How does an antibody get hold of a surface made almost entirely of loops? The site on this Rieske domain-containing protein from Flavobacteriaceae mixed greasy prolines and isoleucines with charged side chains and exposed backbone, so a binder had to cover the hydrophobic parts without stranding polar groups away from water. Every structure and binding effect described here came from computation, not from an experiment.

The target sequence: MKPYLYLFISLAFMACSKNSVDENCNFIPNIGVNESFNLVFEPFSRLSIGTSIYVPNYGYRGIFITNTGSGYVAFEATDPNHIPSPCSKLTLSGNNAICGCEDANTYNLFTGLPVNNSELRCRLKEYRAEKTGNTLRVYN

The starting antibody Fv: VH: EVQLQESGPSLVKPSQTLSLTCSVTGDSITKNYWSWIRKFPGNKLEYMGYISARGRTYYHPSLKSRISITRDTSKNQHYLQLSSVTTEDTATYYCANSPPKYWGEGTLVTVSA VL: DIVLTQSPATLSVTPGDSVSLSCRASQSVNMGLHWYQQKSHESPRLLIKYATTLESGIPSRFSGSGSGTDFTLSINSVETEDFGMYFCQQDFDDPLTFGGGTKLEIK

Computed backbone of the complex, before any changes:
Amino acid sequence: MKPYLYLFISLAFMACSKNSVDENCNFIPNIGVNESFNLVFEPFSRLSIGTSIYVPNYGYRGIFITNTGSGYVAFEATDPNHIPSPCSKLTLSGNNAICGCEDANTYNLFTGLPVNNSELRCRLKEYRAEKTGNTLRVYN
Amino acid sequence: EVQLQESGPSLVKPSQTLSLTCSVTGDSITKNYWSWIRKFPGNKLEYMGYISARGRTYYHPSLKSRISITRDTSKNQHYLQLSSVTTEDTATYYCANSPPKYWGEGTLVTVSA
Amino acid sequence: DIVLTQSPATLSVTPGDSVSLSCRASQSVNMGLHWYQQKSHESPRLLIKYATTLESGIPSRFSGSGSGTDFTLSINSVETEDFGMYFCQQDFDDPLTFGGGTKLEIK
């Protein structure tokens, strides 16, 4: 995502940013995560290449972890394109995360990008995920 | 400077429909979620429901059969309708954004014969 | 429904005192709890969002703490304009609910 100031300076085509939803994508509370998971034990032992799991009780509504084959990625289980509400919890479906609100916003869990609506401007909130031996550290 | 102002009747008879308008200035209603909240005598607050930036609604389950929240984006207004009112619906009604940061001044609606 | 229980119901203090207001949720709301002030004949005013984040334009004598089920609003050195009602509100789970309020009044 380019800086918003850069967007404001380019052609006066939009008179300002044309971000009609949320310009900063920062509605989700920034809850601290600093956890180390043992990849040998359940449920993390299920993280074979190309799989995603849901881990409750971290972040705002839990986290998803995906083994991409080249590393691990971790995302917050709250839809970033809604102001947080009870329906905005994301649910795991294969390698996608699906919002519980009526629009069913859907995200690819390898990339964090929306897959079913090109008008969505916010990607999933990402946590850092770093493997050392059998330990996967997930933090922000 | 988002500003909200409720308008509508201050007295409604039992069994009628309560209709209120929230007029919003300083921003487009398509950029926010918009709420209706009421305060009963005795300082009890109830979150009645909201309408999303895309026009989707959520209603408190106890009100679901009687409540409608709608909007007119060309007038930058959103509306509350509450049908089949009783004296227990007497309250001060507020409109607000969601989560509520900007509030209207509130309007007292009395339901009485 | 998540019930938010505020205590005390009334808190009488002298200007300059420091006070803490409690909100307890019947089940975890994580950080999805917000604090409002309402003075007589005024609309509610957002003070603290997501348990701990001070809203822009609110004096720094207000602070929030807690997560899960136990939350506290603190006012350091109460000023005369601080008297009024204080409400907590959760938006973590449906239906959205308010606490019953704490009245902060002059002693």
């Amino acid at each position: 995502m380019k800086p918003y100031l850069y967007l404001f300076i380019s052609l006066a085509f939009m008179a300002c940013s044309k971000n009609s939803v949320d310009e900063n994508c920062n509605f989700i509370p920034n809850i601290g995560v600093n956890e180390s998971f043992n990849l040998v034990f359940e449920p993390f032992s299920r993280l074979s290449i190309g799989t995603s799991i849901y881990v409750p009780n971290y972040g705002y509504r839990g986290i998803f972890i995906t083994n991409t084959g080249s590393g691990y990625v971790a995302f917050e289980a709250t839809d970033p394109n809604h102001i947080p509400s009870p329906c905005s919890k994301l649910t795991l479906s294969g390698n996608n995360a699906i919002c519980g609100c009526e629009d069913a916003n859907t995200y690819n869990l390898f990339t964090g990008l929306p897959v079913n609506n090109s008008e969505l401007r916010c990607r999933l909130k990402e946590y850092r995920a770093e493997k050392t031996g059998n330990t996967l550290r997930v933090y922000n | 400077e988002v500003q909200l102002q409720e308008s509508g009747p201050s007295l409604v008879k039992p069994s009628q429909t309560l209709s209120l308008t929230c007029s919003v200035t300083g921003d487009s209603i398509t950029k926010n979620y918009w709420s209706w909240i009421r305060k009963f005598p005795g300082n009890k607050l109830e979150y009645m429901g909201y309408i999303s930036a895309r026009g989707r609604t959520y209603y408190h389950p106890s009100l679901k059969s009687r409540i409608s929240i709608t909007r007119d984006t060309s007038k930058n207004q959103h509306y509350l309708q509450l049908s089949s009112v009783t004296t227990e619906d007497t309250a001060t009604y507020y409109c607000a954004n969601s989560p509520p940061k900007y509030w209207g001044e509130g309007t007292l609606v009395t339901v009485s014969a | 429904d998540i019930v938010l229980t505020q205590s005390p119901a009334t808190l009488s203090v002298t200007p300059g005192d420091s006070v803490s207001l409690s909100c307890r949720a019947s089940q975890s709301v994580n950080m999805g709890l917000h604090w409002y002030q309402q003075k007589s004949h005024e609309s509610p005013r957002l003070l603290i969002k997501y348990a701990t984040t001070l809203e822009s334009g609110i004096p720094s004598r207000f602070s929030g703490s807690g997560s899960g089920t136990d939350f506290t609003l603190s006012i350091n050195s109460v000023e005369t304009e601080d008297f009024g009602m204080y409400f907590c509100q959760q938006d973590f789970d449906d239906p959205l609910t308010f606490g019953g309020g704490t009245k902060l009044e002059i002693k």

HC and LC mark the binder's heavy and light chains, each numbered sequentially rather than by an antibody convention. Each variant was built on, and compared with, the best design so far, called the parent.

The form carrying HC S98P, HC P99A and LC D93N was predicted to grip the target less tightly than the starting design. In that parent's CDR-H3, HC Pro99 packed against target Ile83 and HC Ser98 grazed it, while LC Asp93 brushed target Pro86. Shifting a proline may have reshaped the loop, but the variant had no reliable pose, and no single mutation could be blamed.

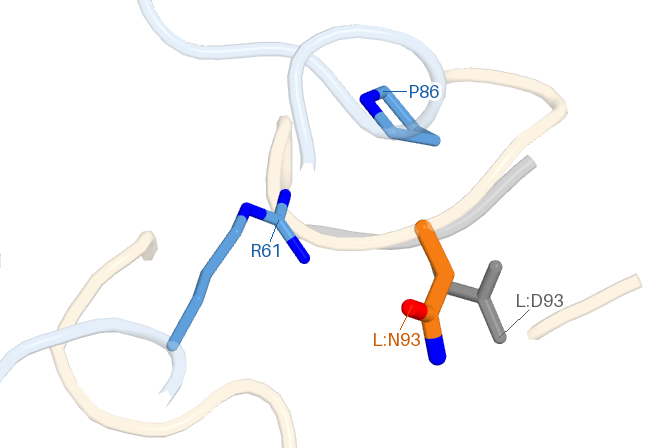
LC D93N near target Arg61 and Pro86, with the old side chain in gray, the new one in orange and the target's residues in blue. Dashes in these pictures mark polar contacts in a single prediction; the text counts only contacts that most of the models share.

In the LC N30S variant, the modelled interaction was weakened. LC Asn30, in CDR-L1, had hydrogen-bonded to the backbone of target Gly59 and Tyr60 and rested against Tyr60. Serine is shorter and lacks the amide, so it probably could not do the same job, though its placement was uncertain.

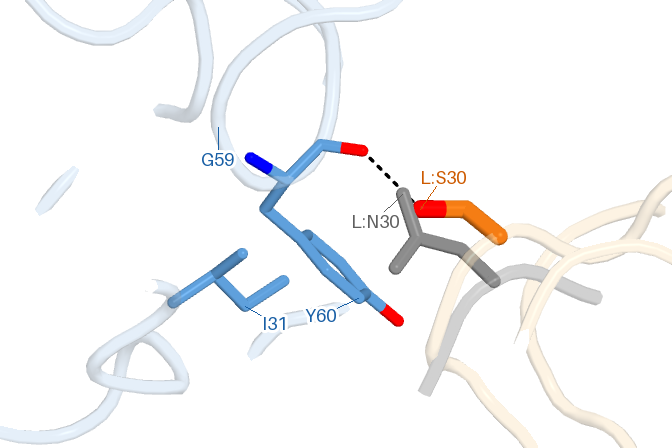
LC N30S beside target Ile31, Gly59 and Tyr60.

Were the binder to take on HC R56K, the expected result was a loss of binding. HC Arg56, in CDR-H2, lay against target Glu102 and formed a salt bridge with it. Lysine kept the charge, so arginine's reach and broad guanidinium may have mattered in this arrangement. No dependable pose emerged to confirm that.

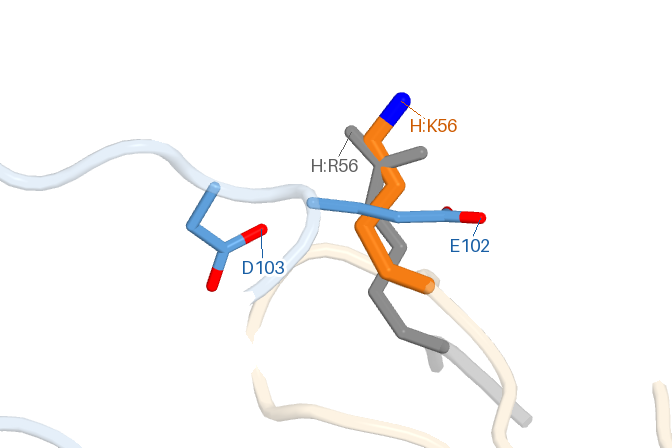
HC R56K near target Glu102 and Asp103.

HC R54K with LC D93E improved predicted binding, and the pair was carried forward. HC Lys54 kept the salt bridge that arginine had made with target Asp103, and LC Glu93 only skimmed target Pro86, as aspartate had. These unchanged contacts did not explain the gain.

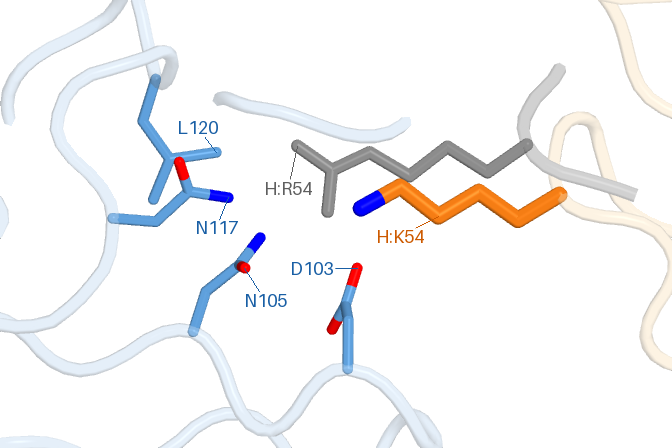
HC R54K among target Asp103, Asn105, Asn117 and Leu120.

Computed affinity after LC N30S, now made on the new parent, stood far below that parent's. The asparagine had again been bonded to the backbone of target Gly59 and Tyr60, and again the serine variant could not be placed with confidence. Seeing this in both backgrounds suggested that the amide was an anchor.

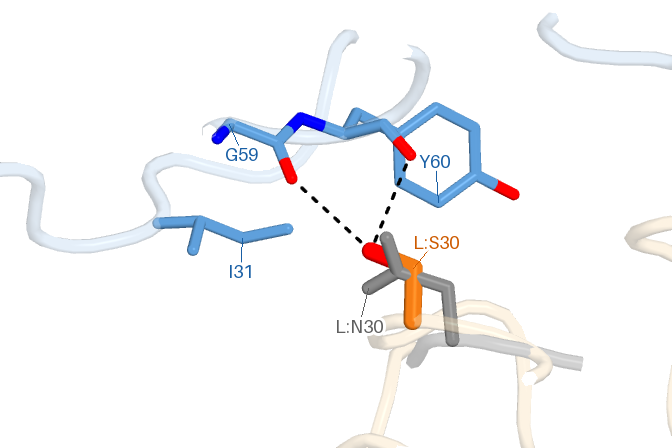
LC N30S with target Ile31, Gly59 and Tyr60.

The form combining HC N32V, LC N30F and LC Y50R was predicted to hold the target far less tightly. HC Asn32 had made no lasting contact, but phenylalanine could not reproduce the hydrogen bonds of LC Asn30, and arginine put a charge where LC Tyr50, in CDR-L2, had packed on target Pro29 and Tyr60. Either LC mutation could have hurt, and no trustworthy pose was available to help judge.

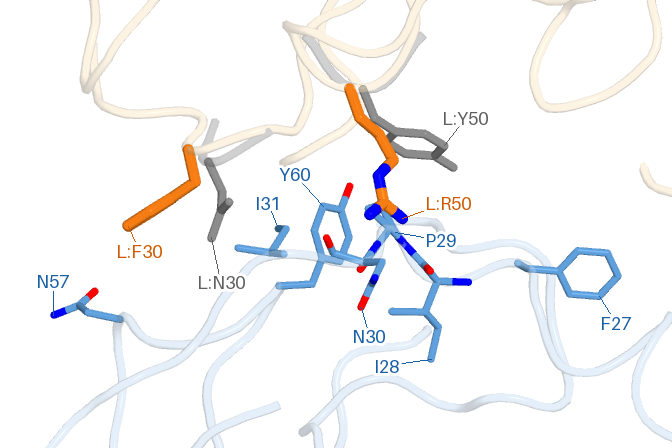
LC Y50R and N30F, overlaid on the parent's pose, near target Pro29, Ile31 and Tyr60.

In the HC S52G variant, the computed interaction was strengthened, making it the new parent. Neither serine nor glycine touched the target consistently, so any benefit was presumably indirect. Glycine allows backbone angles that other residues resist, which may have helped CDR-H2 settle.

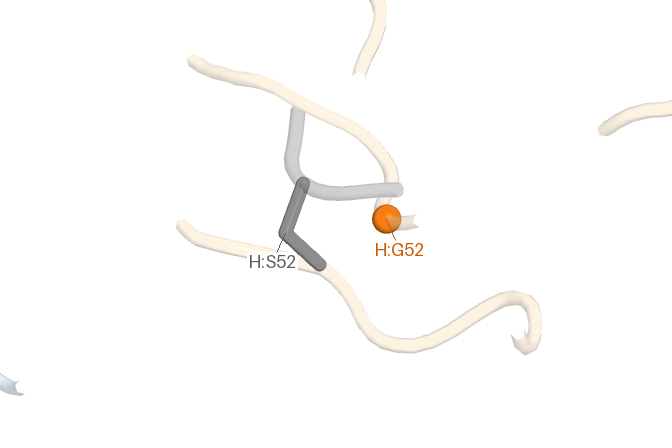
HC S52G, with no target residue close enough to draw.

With HC Y33K, the expected result was a large improvement in binding, and the mutation was kept. HC Tyr33, in CDR-H1, had originally hydrogen-bonded to target His82 and packed on Ile83, but in this parent it merely grazed His82. Lysine formed a hydrogen bond to target Ser85, and the backbone of HC Gly55 gained one to target Glu102. Trading an underused ring for a flexible polar chain may have let the HC seat itself better.

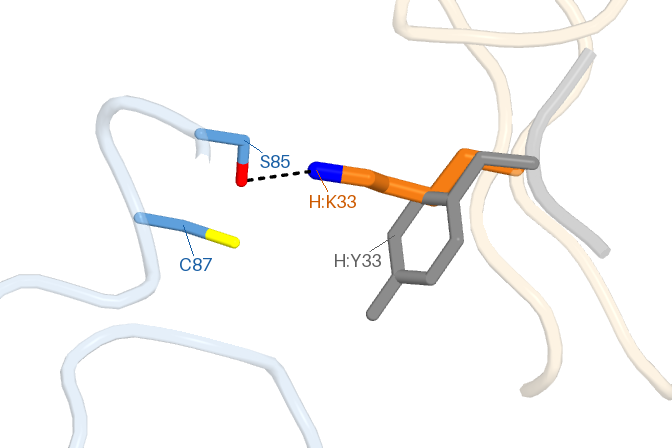
HC Y33K near target Ser85 and Cys87, with the earlier binder overlaid on the new pose.

HC R56K with HC S98E had essentially no effect on predicted binding, so the parent stayed. By now HC Arg56 no longer made its salt bridge, instead packing on target Glu102 and bonding to it through its own backbone. Lysine did both, which may be why the swap was tolerated this time. HC position 98 made no steady contact as either residue.

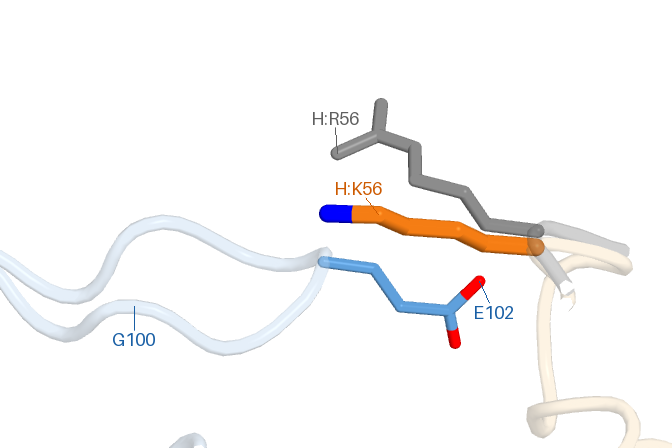
HC R56K beside target Gly100 and Glu102.

Modelled affinity after HC G52S, A53G and G55S fell far below the parent's. HC Ser52 gained a hydrogen bond to target Glu102, but the backbone bonds to that residue from HC positions 53, 55 and 56 disappeared, as did the link from HC Lys33 to target Ser85. Moving the glycines probably changed the loop's shape, and the new bond was apparently poor compensation.

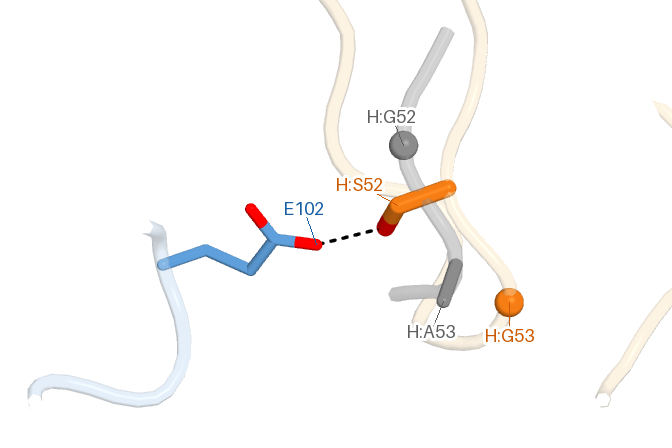
HC G52S and A53G next to target Glu102.

The LC D94Y form was predicted to grip less tightly. Aspartate and tyrosine both packed on target Pro86 from this CDR-L3 position. Aromatic rings often stack well on proline, but this one added no new contact, and the reason for the loss was unclear.

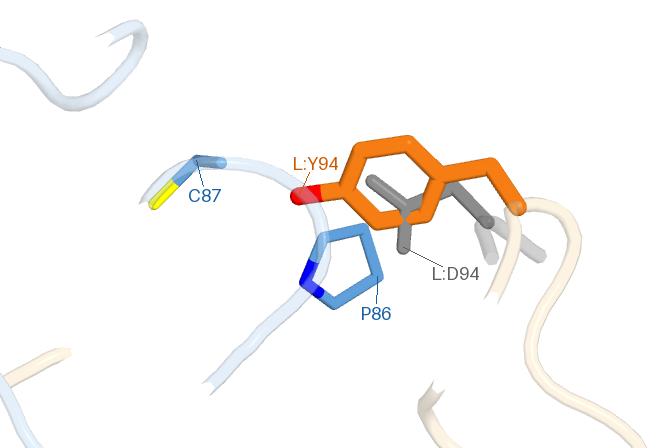
LC D94Y beside target Pro86 and Cys87.

In the LC D91W variant, the modelled interaction was greatly weakened. LC Asp91, also in CDR-L3, lightly touched target Tyr60, Arg61, Pro84, Ser85 and Pro86. Tryptophan lost touch with Tyr60 and engaged the rest no more firmly, although LC Tyr50 picked up packing on target Ile83. The indole was probably too bulky for a spot ringed by so many neighbors.

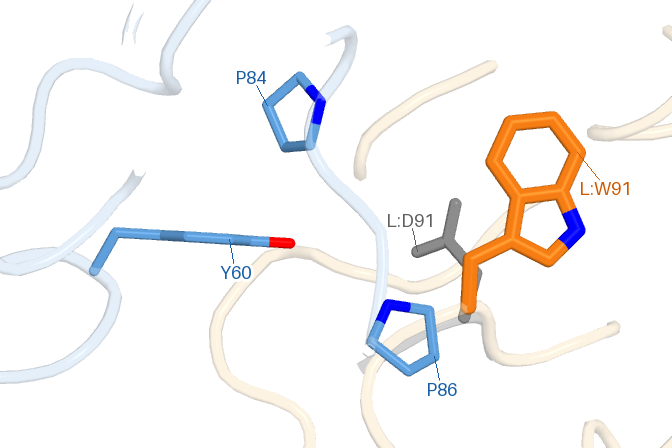
LC D91W among target Tyr60, Pro84 and Pro86.

Were the binder to adopt HC G52Y, HC R56K and LC E93D, a large loss of binding was expected. HC Tyr52 packed on target Cys87, and LC Asp93 brushed target Arg61 and Pro86. However, HC positions 53 and 56 lost their backbone bonds to target Glu102, and HC Lys33 let go of target Ser85. Similar losses had accompanied serine at HC position 52, pointing to the missing glycine, though neither variant isolated it.

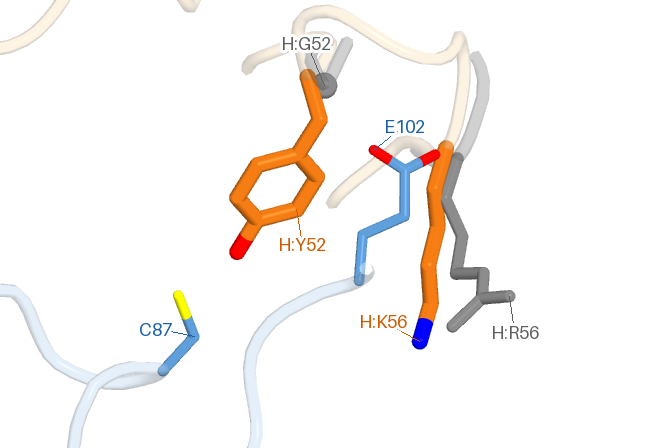
HC R56K and G52Y near target Cys87 and Glu102.

HC P99L, HC K101E and LC D91N together improved predicted binding and were kept. HC Pro99 had only skimmed target Pro84 and Ser85, and neither HC Leu99 nor either residue at HC position 101 made steady contact. LC Asn91 hydrogen-bonded to the backbone of target Pro84. An amide can donate to a carbonyl where a carboxylate cannot, making this a plausible contributor, but the mutations were not tested separately.

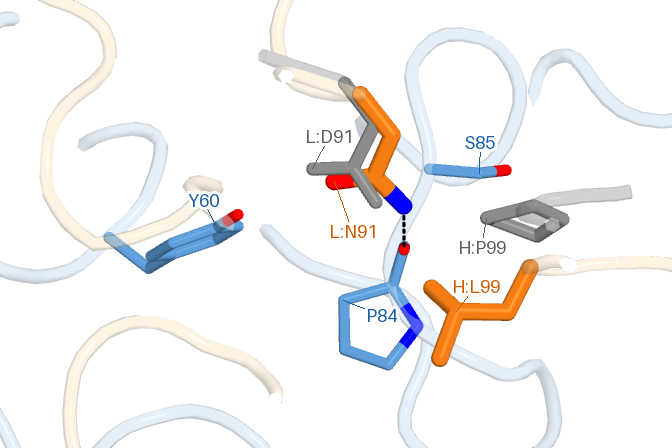
LC D91N and HC P99L near target Tyr60, Pro84 and Ser85.

That variant was the best overall, with a confidently modelled interface and predicted binding far above the start. It carried HC Y33K, S52G, R54K, P99L and K101E, plus LC D91N and D93E.

Its sequence: VH: EVQLQESGPSLVKPSQTLSLTCSVTGDSITKNKWSWIRKFPGNKLEYMGYIGAKGRTYYHPSLKSRISITRDTSKNQHYLQLSSVTTEDTATYYCANSLPEYWGEGTLVTVSA VL: DIVLTQSPATLSVTPGDSVSLSCRASQSVNMGLHWYQQKSHESPRLLIKYATTLESGIPSRFSGSGSGTDFTLSINSVETEDFGMYFCQQNFEDPLTFGGGTKLEIK

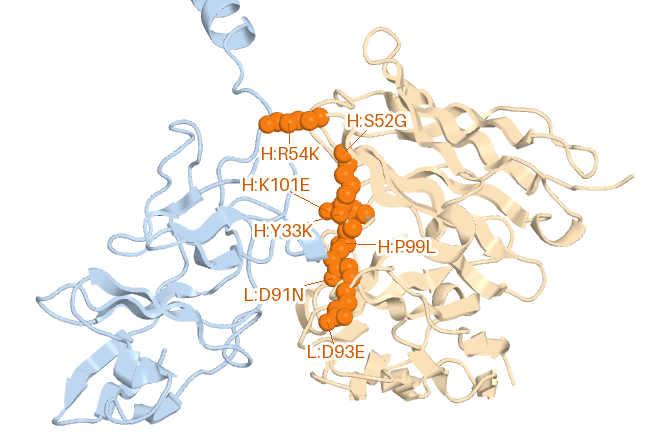
The final complex, with the target in pale blue, the binder in pale orange and the side chains that differ from the start as orange spheres.

For this target, the predictions favor a binder that makes good use of backbone hydrogen bonds. On the HC, that means glycine at position 52 and a CDR-H2 whose main chain, from Ala53 through Arg56, holds target Glu102, with Lys54 packing on Glu102 and Asp103. Lysine is preferred to tyrosine at HC position 33, although its bond to target Ser85 was not among the final contacts.

On the LC, the models favor compact amides: Asn30 for the backbone of target Gly59 and Tyr60 and, more tentatively, Asn91 for that of Pro84. Around them, LC Met31 covers target Pro29 and Ile31, LC Tyr50 covers Pro29, Ile83 and Pro84, LC Phe92 lies on Tyr60 and Arg61, and LC Asp94 and Leu96 meet Pro86. The predictions argue against replacing LC Asn30, putting large aromatics at LC positions 91 or 94, or disturbing the glycines of CDR-H2.